This study follows a nanobody, a single-domain antibody fragment, built against ribonuclease HII from Chlorobaculum tepidum, an enzyme that cuts the RNA strand of RNA–DNA hybrids. All structures and binding outcomes described here were computed; nothing was measured in a laboratory.

The target's sequence: MLSTDFEYPLWESLSQVCGIDEAGRGPLAGPVVAAAVVFPRHFRPTGIFAKLDDSKKLTAELRDELALAIRESAESWALGVVDAETIDRINILQATMLAMNLAVESLGSTPEFLLVDGNRFRPVLPIPYQTIVKGDSKVFSIAAASVLAKTHRDELMTTSAAEYPEYGFEVHFGYPTARHVEAIARHGRCAIHRQSFKLRKLGEK

The starting nanobody's sequence: EVQLVESGGGVVQPGGSLRLSCVASRIIPPSIAMAWYRQTPGNQRDWLATIFQGGFTSYADSVKGRFTVSRDNAKNTVYLQMNSLRPEDTALYYCRDIENDYWGQGTLVTVSS

Here is the predicted structure of the unmutated complex.
Amino acid sequence: MLSTDFEYPLWESLSQVCGIDEAGRGPLAGPVVAAAVVFPRHFRPTGIFAKLDDSKKLTAELRDELALAIRESAESWALGVVDAETIDRINILQATMLAMNLAVESLGSTPEFLLVDGNRFRPVLPIPYQTIVKGDSKVFSIAAASVLAKTHRDELMTTSAAEYPEYGFEVHFGYPTARHVEAIARHGRCAIHRQSFKLRKLGEK
Amino acid sequence: EVQLVESGGGVVQPGGSLRLSCVASRIIPPSIAMAWYRQTPGNQRDWLATIFQGGFTSYADSVKGRFTVSRDNAKNTVYLQMNSLRPEDTALYYCRDIENDYWGQGTLVTVSS
Repeated sequence: MLSTDFEYPLWESLSQVCGIDEAGRGPLAGPVVAAAVVFPRHFRPTGIFAKLDDSKKLTAELRDELALAIRESAESWALGVVDAETIDRINILQATMLAMNLAVESLGSTPEFLLVDGNRFRPVLPIPYQTIVKGDSKVFSIAAASVLAKTHRDELMTTSAAEYPEYGFEVHFGYPTARHVEAIARHGRCAIHRQSFKLRKLGEK
Repeated sequence: EVQLVESGGGVVQPGGSLRLSCVASRIIPPSIAMAWYRQTPGNQRDWLATIFQGGFTSYADSVKGRFTVSRDNAKNTVYLQMNSLRPEDTALYYCRDIENDYWGQGTLVTVSS
């Protein structure tokens, strides 16, 4: 079970501590999605939150169940979504940072401290922050953000599968599986593919 | 393996001061969060202070204004400056690397006349 050991000392003097993570840096298609989550000061995770872990280790059913619990228990939460066209224009690193900042800006009030997954962050707002490598496996609120970002992105990709049924987005969510690469070879790229993400197996430069 | 080693404990009179040090057993990148705890016999470890990589610090109410946590990244050392010590501060003091979950073995502080 993930602890609140990072949040606990911050909650001694701050009331709004925000966890941030993204989903969708690796896929060939679709957006990158970031989530920002603020739990109530001195929140004590109980019940289903004992099962919160790295979102990739969770079953889809448990992840969806946790996403609901997170949205019900959080003081505030928000998402930032950056589409494939923007990713192509500014690259995935900058698009991820944009998504994270959009999520923070969408919270409705300004957090007093940010706990951010990864090793790099460029804040738009002058909020103190700490990046934490593999933070989604170490920090409760980052793990919660990971679940919200992953579940929302999977929903977006499932919706996209109806519009672009040739690629299997409902199964692989845009990741470069053999099925996805074969579909690109057969049908070409569609509008939500990241044109800047080149496939060497297909002779792309 | 990385091991944290506390030092600087001892016997001091009420109102006195001590400075505790915590050093990693080998040079490693500075942890993103280092903390001090204390434990009296028969009780759980109590959190006292945390220092983050960027310099943000936080303190438990029982020690705020009397204790100061600091770090010297070049020496891979974390300090706890304890001022205005009271008999109730008598305890075994531990440092912890919160990021990696390393603990020290503790250093004893005794406050008595």

Residues are numbered sequentially along each chain as shown, not by an antibody numbering scheme. The modelled site on the target combined a greasy surface (Phe6, Pro9, Leu10, Leu14, Phe113 and Ile132) with the strand residues Tyr129 to Thr131 and a few charges: Asp5, Glu12 and Lys138. All three of the binder's variable loops faced it. In CDR1, the binder's Ile32 packed on the target's Phe6, Gln130 and Ile132, and Ala33 touched Phe6. In CDR2, the binder's Phe52 lay on the target's Pro9 and Leu10, Phe56 sat among Leu10, Leu14 and Phe113, Thr50 and Ser58 met Pro9, and Gln53 hydrogen-bonded to Gln130. In CDR3, the binder's Ile98 packed on the target's Phe6, while Arg96 and Glu99 formed salt bridges with Asp5 and Lys138. From the framework, the binder's Trp47 covered the target's Tyr8, Pro9 and Glu12, and Asp61 lay near Glu12, a pairing of like charges.

The first step was P29S/T50V, in CDR1 and CDR2. The P29S/T50V variant's grip on the target was predicted to be tighter than before, and it became the template. Residue 29 of the binder had no steady contact with the target before or after. At position 50, threonine and valine both packed on the target's Pro9; valine's wholly nonpolar side chain may suit that neighbor better, though the pair was not separated. Nearby, the binder's Phe52 exchanged Pro9 for the target's Phe6 and Gln130, and the binder's Ser58 gained a hydrogen bond to the target's Ser13 while no longer packing on Pro9.

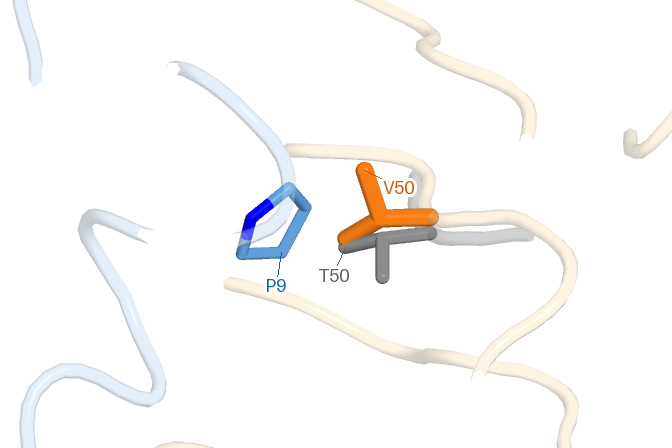
T50V beside the target's Pro9, with the old side chain in gray, the new one in orange and the target's residue in blue. In every panel, a dashed line is a polar contact in that particular model; the discussion ignores those that don't recur across predictions.

The next step was A33P/S58A, again one substitution in CDR1 and one in CDR2. The A33P/S58A mutation was predicted to boost affinity for the target, and it was carried forward. The binder's Ala33 had touched only the target's Phe6; Pro33 reached Gln130 as well. Ser58 gave up hydrogen bonds to the target's Ser13 and to the backbone of Pro9, and Ala58 packed on Pro9 instead. The binder's Ser31 and Gln53 both gained backbone hydrogen bonds to the target's Gln130, while Ile32 lost its contacts. Added nonpolar contact may have outweighed the lost polar ones, but the credit cannot be divided between the two substitutions.

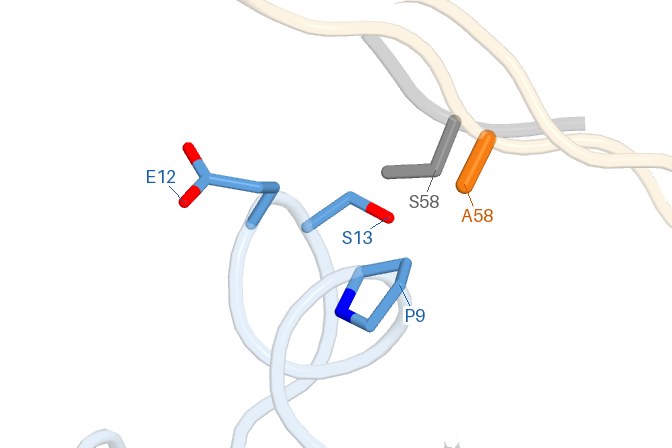
S58A, shown with the target's Pro9, Glu12 and Ser13.

The following step, F56G, changed a single CDR2 residue. For the binder in complex with the target, the F56G variant was predicted to be a strongly affinity-reducing change, so the template stayed as it was. The binder's Phe56 had packed on the target's Leu10, Leu14, Phe113 and Pro128. Glycine has no side chain with which to fill that space, which probably explains the loss; the model did not place the variant reliably, so its new contacts are unknown.

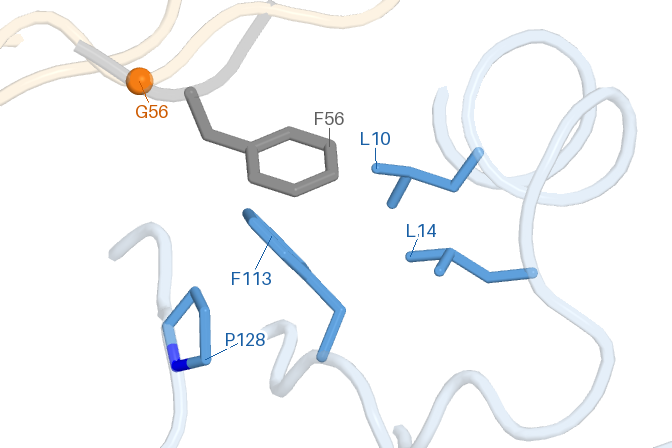
F56G, shown with the target's Leu10, Leu14, Phe113 and Pro128.

S31Y/F56V came next, joining a CDR1 substitution to another at position 56. Carrying S31Y/F56V, the binder was predicted to bind far worse than the template, which was kept. In the template, the binder's Ser31 made a backbone hydrogen bond to the target's Gln130, and Phe56 filled the greasy patch. Valine is nonpolar but much smaller than phenylalanine, so it may have covered that patch poorly. The variant's placement was uncertain, and the part played by Tyr31 remains open.

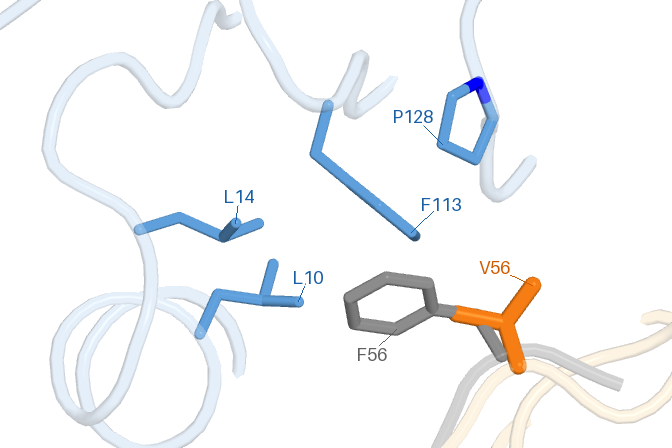
F56V laid onto the earlier design's pose, with the target's Leu10, Leu14, Phe113 and Pro128.

The step after that was I32Y/F56K. What I32Y/F56K was predicted to do to binding was weaken it severely, and the template was retained. Residue 32 of the binder had no steady contact with the target in either form. Lys56 formed a salt bridge with the target's Glu112, but the whole binder settled in a different pose. One new charge pair apparently did not repay the loss of Phe56's broad nonpolar contact.

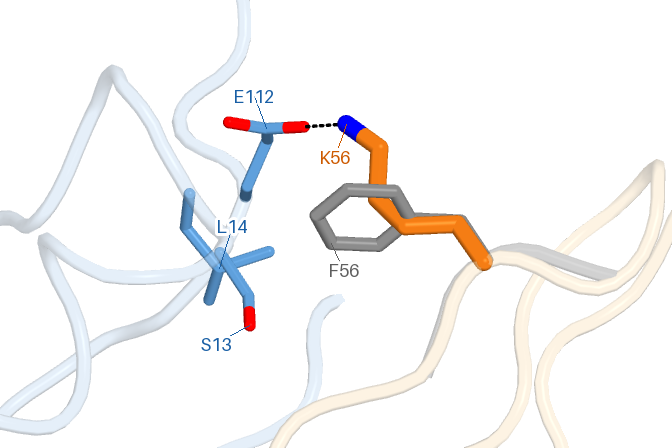
F56K in the new pose, with the old binder laid onto it and the target's Ser13, Leu14 and Glu112 drawn.

S31K/I98V then paired CDR1 with CDR3. The S31K/I98V variant's grip on the target was predicted to be much looser than before, and it was not carried forward. Yet Lys31 kept the backbone hydrogen bond to the target's Gln130 and added one from its side chain to the backbone of Asn119. Val98, like Ile98 before it, packed on the target's Phe6. These contacts do not explain so large a loss.

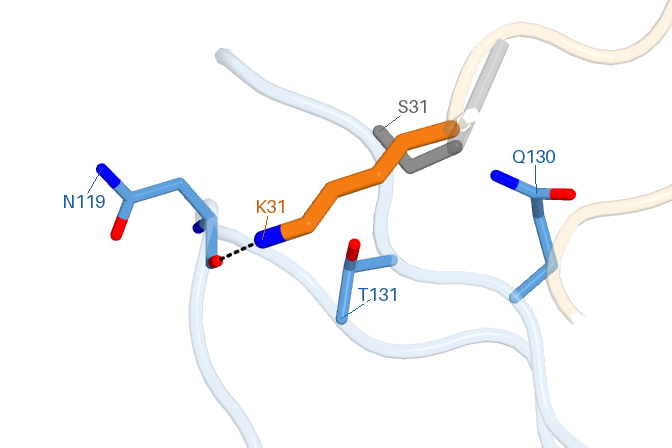
S31K, shown with the target's Asn119, Gln130 and Thr131.

Y59K/E99L was tried next, in CDR2 and CDR3. The Y59K/E99L mutation was predicted to compromise affinity for the target, and the template did not change. Residue 59 of the binder only grazed the target's Glu12 in both forms. The binder's Glu99 had done more: it packed on the target's Ile132 and Lys138, hydrogen-bonded through its side chain to the backbone of Val133, and formed a salt bridge with Lys138. Leu99 kept only the packing on Lys138. Losing a negative charge beside that lysine is a likely contributor.

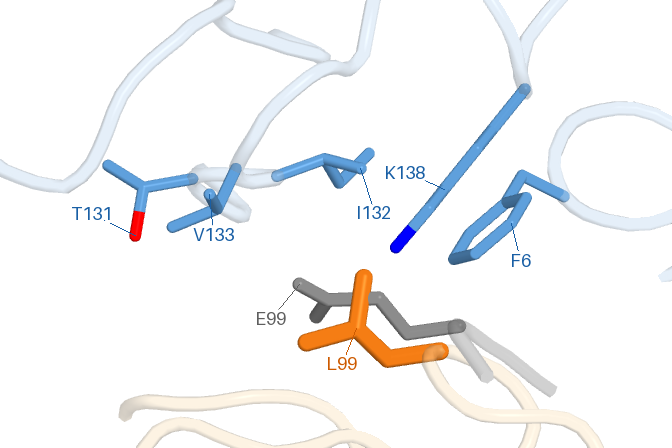
E99L, shown with the target's Phe6, Thr131, Ile132, Val133 and Lys138.

F52T/F56P replaced two CDR2 aromatics at once. For the binder in complex with the target, the F52T/F56P variant was predicted to be a strongly affinity-reducing change, and it was set aside. The binder's Phe52 had packed on the target's Leu10, Phe113 and Gln130, and Phe56 on Leu10, Leu14, Phe113 and Pro128. Removing both rings probably stripped away much of the nonpolar contact, although the variant had no dependable pose and the two effects cannot be separated.

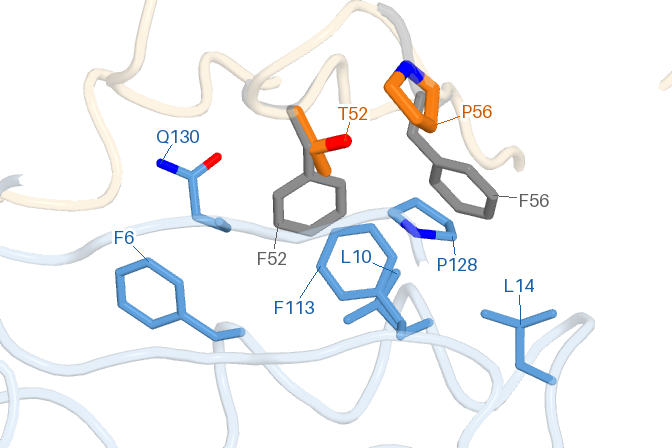
F52T and F56P laid onto the earlier design's pose, with the target's Phe6, Leu10, Leu14, Phe113, Pro128 and Gln130.

P33Q was a lone substitution in CDR1. Carrying P33Q, the binder was predicted to bind far worse than the template, which remained in place. The binder's Pro33 had packed on the target's Phe6 and Gln130. Glutamine is longer and polar, and may be a poor neighbor for Phe6, where the nonpolar alanine and proline had both been accommodated. The model gave no trustworthy position for Gln33.

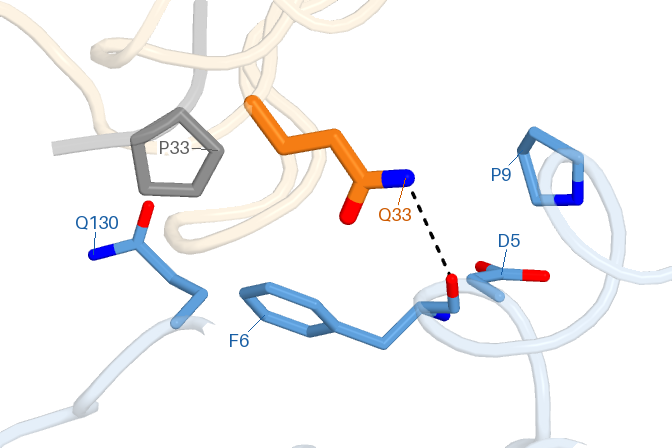
P33Q, shown with the target's Asp5, Phe6, Pro9 and Gln130.

The next step, F56W/E99V, touched CDR2 and CDR3. What F56W/E99V was predicted to do to binding was weaken it, and the template was kept. Trp56 packed on the same four target residues as Phe56: Leu10, Leu14, Phe113 and Pro128. Val99 packed on the target's Phe6, Ile132 and Lys138 but could not keep Glu99's salt bridge with Lys138 or its hydrogen bond to the backbone of Val133. Those losses may account for the decline, though a cost from the bulkier tryptophan cannot be excluded.

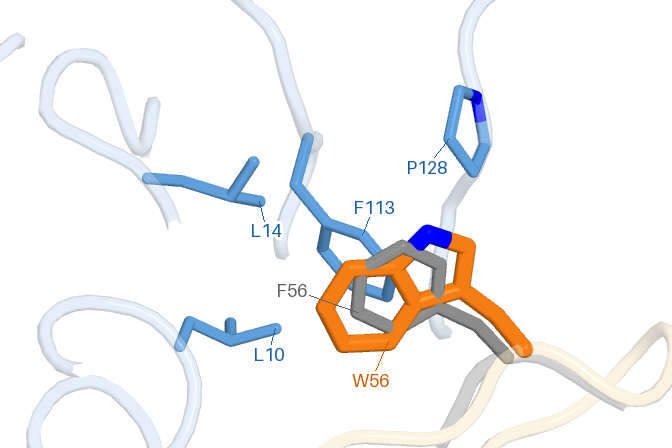
F56W, shown with the target's Leu10, Leu14, Phe113 and Pro128.

I32G/Q53H followed, in CDR1 and CDR2. The I32G/Q53H variant's grip on the target was predicted to be much looser than before, so it was not adopted. Gly32 barely met the target's Gln130. The binder's Gln53 had packed on the target's Tyr129 and Gln130, and its side chain had hydrogen-bonded to Gln130 and Thr131, including the latter's backbone; His53 retained only a backbone hydrogen bond to Gln130. The loss of side-chain hydrogen bonds is a plausible cause, with any share from I32G unresolved.

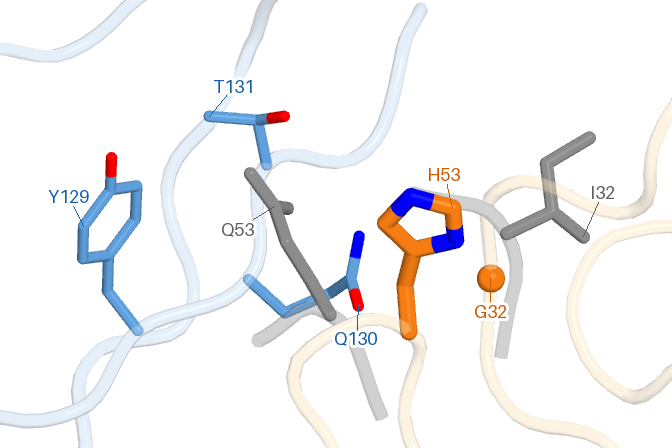
Q53H and I32G, shown with the target's Tyr129, Gln130 and Thr131.

S31T/F52L made two outwardly modest exchanges. The S31T/F52L mutation was predicted to compromise affinity for the target severely, and the template stood. Thr31 preserved the backbone hydrogen bond to the target's Gln130. Leu52 still packed on the target's Leu10 and Phe113 but lost Phe52's contact with Gln130. Leucine lacks the aromatic ring, which may matter here, but the modest change in contacts does not fully explain the size of the loss.

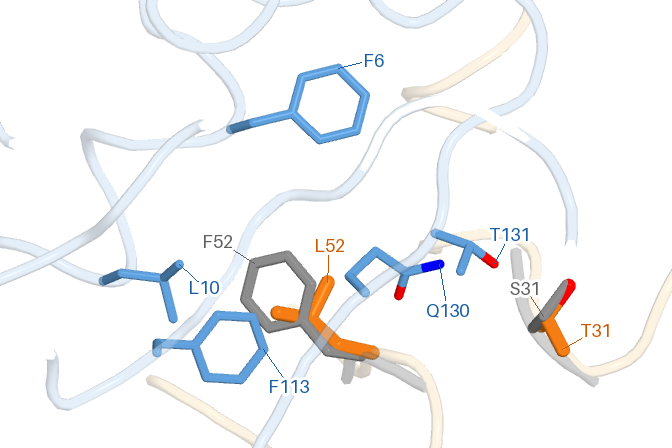
F52L and S31T, shown with the target's Phe6, Leu10, Phe113, Gln130 and Thr131.

Q53N/I98L came next, in CDR2 and CDR3. For the binder in complex with the target, the Q53N/I98L variant was predicted to be a strongly affinity-reducing change, and it was dropped. Asparagine carries the same amide as glutamine on a shorter side chain, so it may not have reached the partners of Gln53 on the target's Gln130 and Thr131. No reliable pose was available to check this, or to show how Leu98 met the target's Phe6.

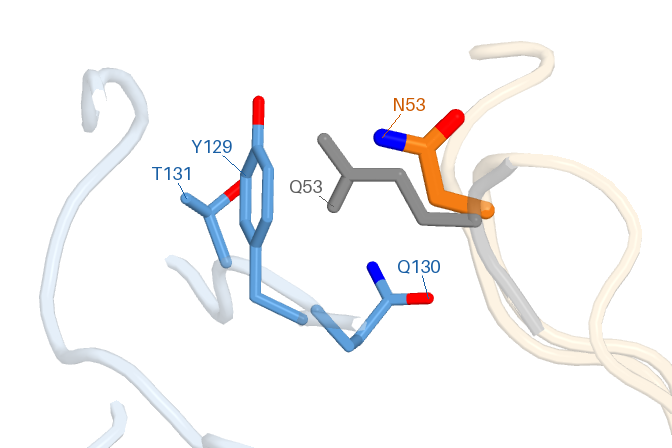
Q53N, shown with the target's Tyr129, Gln130 and Thr131.

F56D/E99D put aspartate at two contact positions. Carrying F56D/E99D, the binder was predicted to bind far worse than the template, which was unchanged. Asp56 would have set a charge where Phe56 had met the target's nonpolar patch, a probable penalty. Asp99 kept the negative charge of Glu99 but on a shorter side chain. The variant's pose was unreliable, so its contact with the target's Lys138 could not be judged.

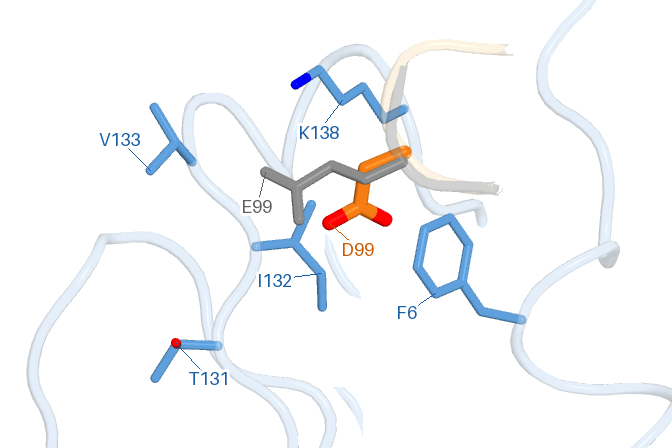
E99D laid onto the earlier design's pose, with the target's Phe6, Thr131, Ile132, Val133 and Lys138.

I98L was then tested alone in CDR3. What I98L was predicted to do to binding was strengthen it, and this variant became the new template. Leu98 packed on the target's Asp5 as well as Phe6, whereas Ile98 had met only Phe6. The different shape of leucine may have allowed that wider contact. The binder's Glu99 meanwhile lost its salt bridge with the target's Lys138 and its hydrogen bond to the backbone of Val133, so the gain came despite those losses. It also suggests that Q53N was the damaging half of the earlier Q53N/I98L pair.

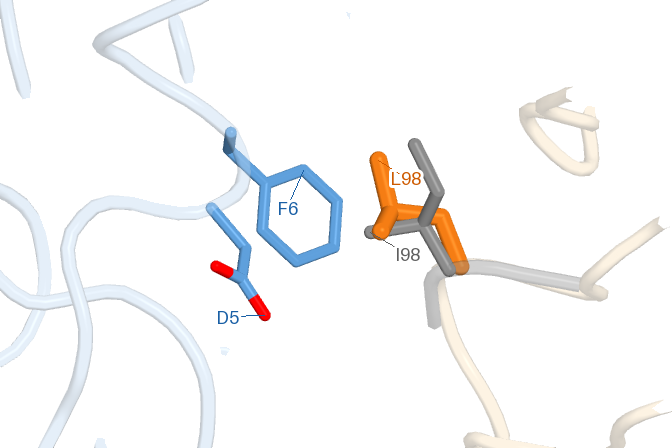
I98L, shown with the target's Asp5 and Phe6.

From this template, F56L/R96I altered CDR2 and CDR3 together. The F56L/R96I variant's grip on the target was predicted to be much looser than before, and it was not carried forward. Leu56 packed only on the target's Phe113, losing Leu10, Leu14 and Pro128. Ile96 had no steady contact, so Arg96's salt bridge with the target's Asp5 disappeared. Lost nonpolar contact and lost charge pairing probably both contributed, in unknown proportions.

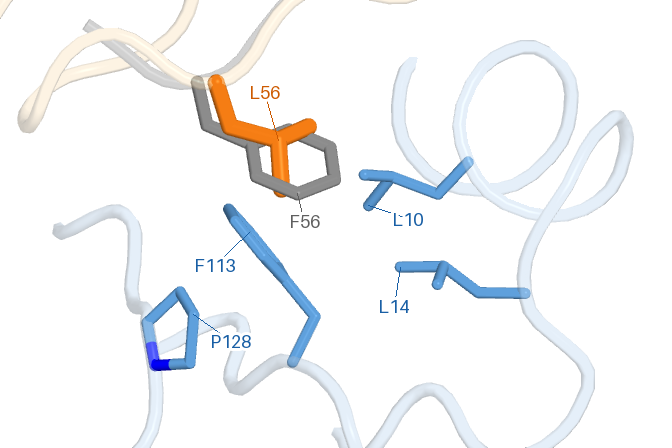
F56L, shown with the target's Leu10, Leu14, Phe113 and Pro128.

Y59L/E99K was tried on the same template. The Y59L/E99K mutation was predicted to spare affinity for the target, leaving it about the same, and the template was kept. Leu59 had no steady contact. The binder's Glu99 had by now been packing on the target's Ile132 and making a backbone hydrogen bond to Lys138; Lys99 merely brushed the target's Ser13, in a different overall pose. The contacts do not show how binding was maintained.

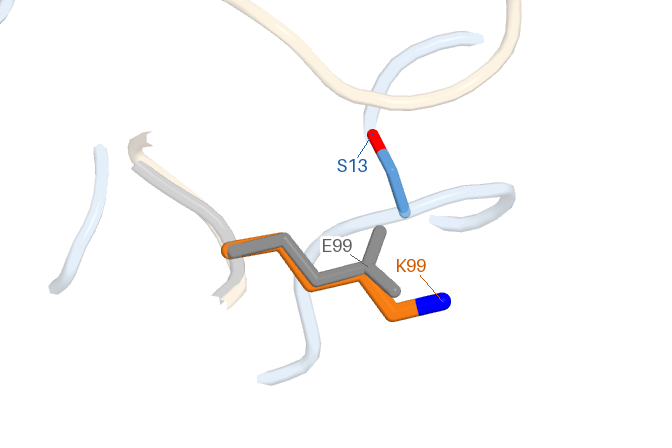
E99K in the new pose, with the old binder laid onto it and the target's Ser13 drawn.

The best design overall was therefore the template produced by I98L, carrying P29S, T50V, A33P, S58A and I98L relative to the start. It was predicted to bind far better than the starting nanobody, with a confidently modelled interface.

The final nanobody's sequence: EVQLVESGGGVVQPGGSLRLSCVASRIISPSIPMAWYRQTPGNQRDWLAVIFQGGFTAYADSVKGRFTVSRDNAKNTVYLQMNSLRPEDTALYYCRDLENDYWGQGTLVTVSS

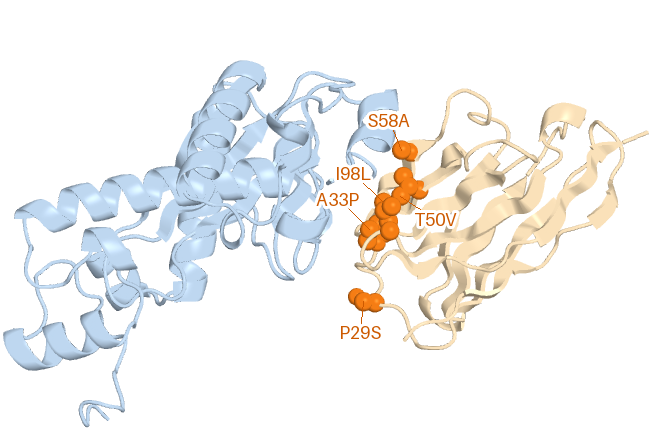
The whole final complex, with the target in pale blue, the binder in pale orange, and the side chains that differ from the start as orange spheres.

For this target, the predictions favor a binder that covers the greasy surface and also satisfies the exposed strand. Position 56 of the binder wants phenylalanine, set among the target's Leu10, Leu14, Phe113 and Pro128. Glycine alone was predicted to be very costly there, and valine, lysine, proline, aspartate and leucine all appeared in pairs that fared far worse. Tryptophan kept the contacts, but its pair was still worse. Position 52 also appears to want phenylalanine, though threonine and leucine were tested only alongside other changes.

Position 53 favors glutamine, whose side chain can hydrogen-bond to the target's Gln130 and Thr131; histidine and asparagine both came in much weaker pairs. Position 33 favors a compact, nonpolar residue, with proline in the best design and glutamine strongly disfavored. Valine at 50 and alanine at 58 suit the surface around the target's Pro9, although each arrived with a partner. Leucine at 98 has the clearest support, having improved the prediction by itself against the target's Phe6 and Asp5.

Charge calls for more caution. Arginine at 96 pairs with the target's Asp5 and seems worth keeping, though its replacement was never isolated. Glutamate at 99 looked useful while it paired with the target's Lys138, but after I98L that salt bridge was gone and a pair containing lysine was tolerated in another pose. Serine at 31 is the cautious choice, since every pair that replaced it fared far worse, even when its backbone hydrogen bond survived. The binder's Trp47 covers the target's Tyr8, Pro9 and Glu12 but was never varied, and neither was Asp61, whose closeness to Glu12 is a possible weakness. Above all, the predictions advise against shrinking or charging the aromatic contact at position 56, and against trusting one new polar contact to make up for it.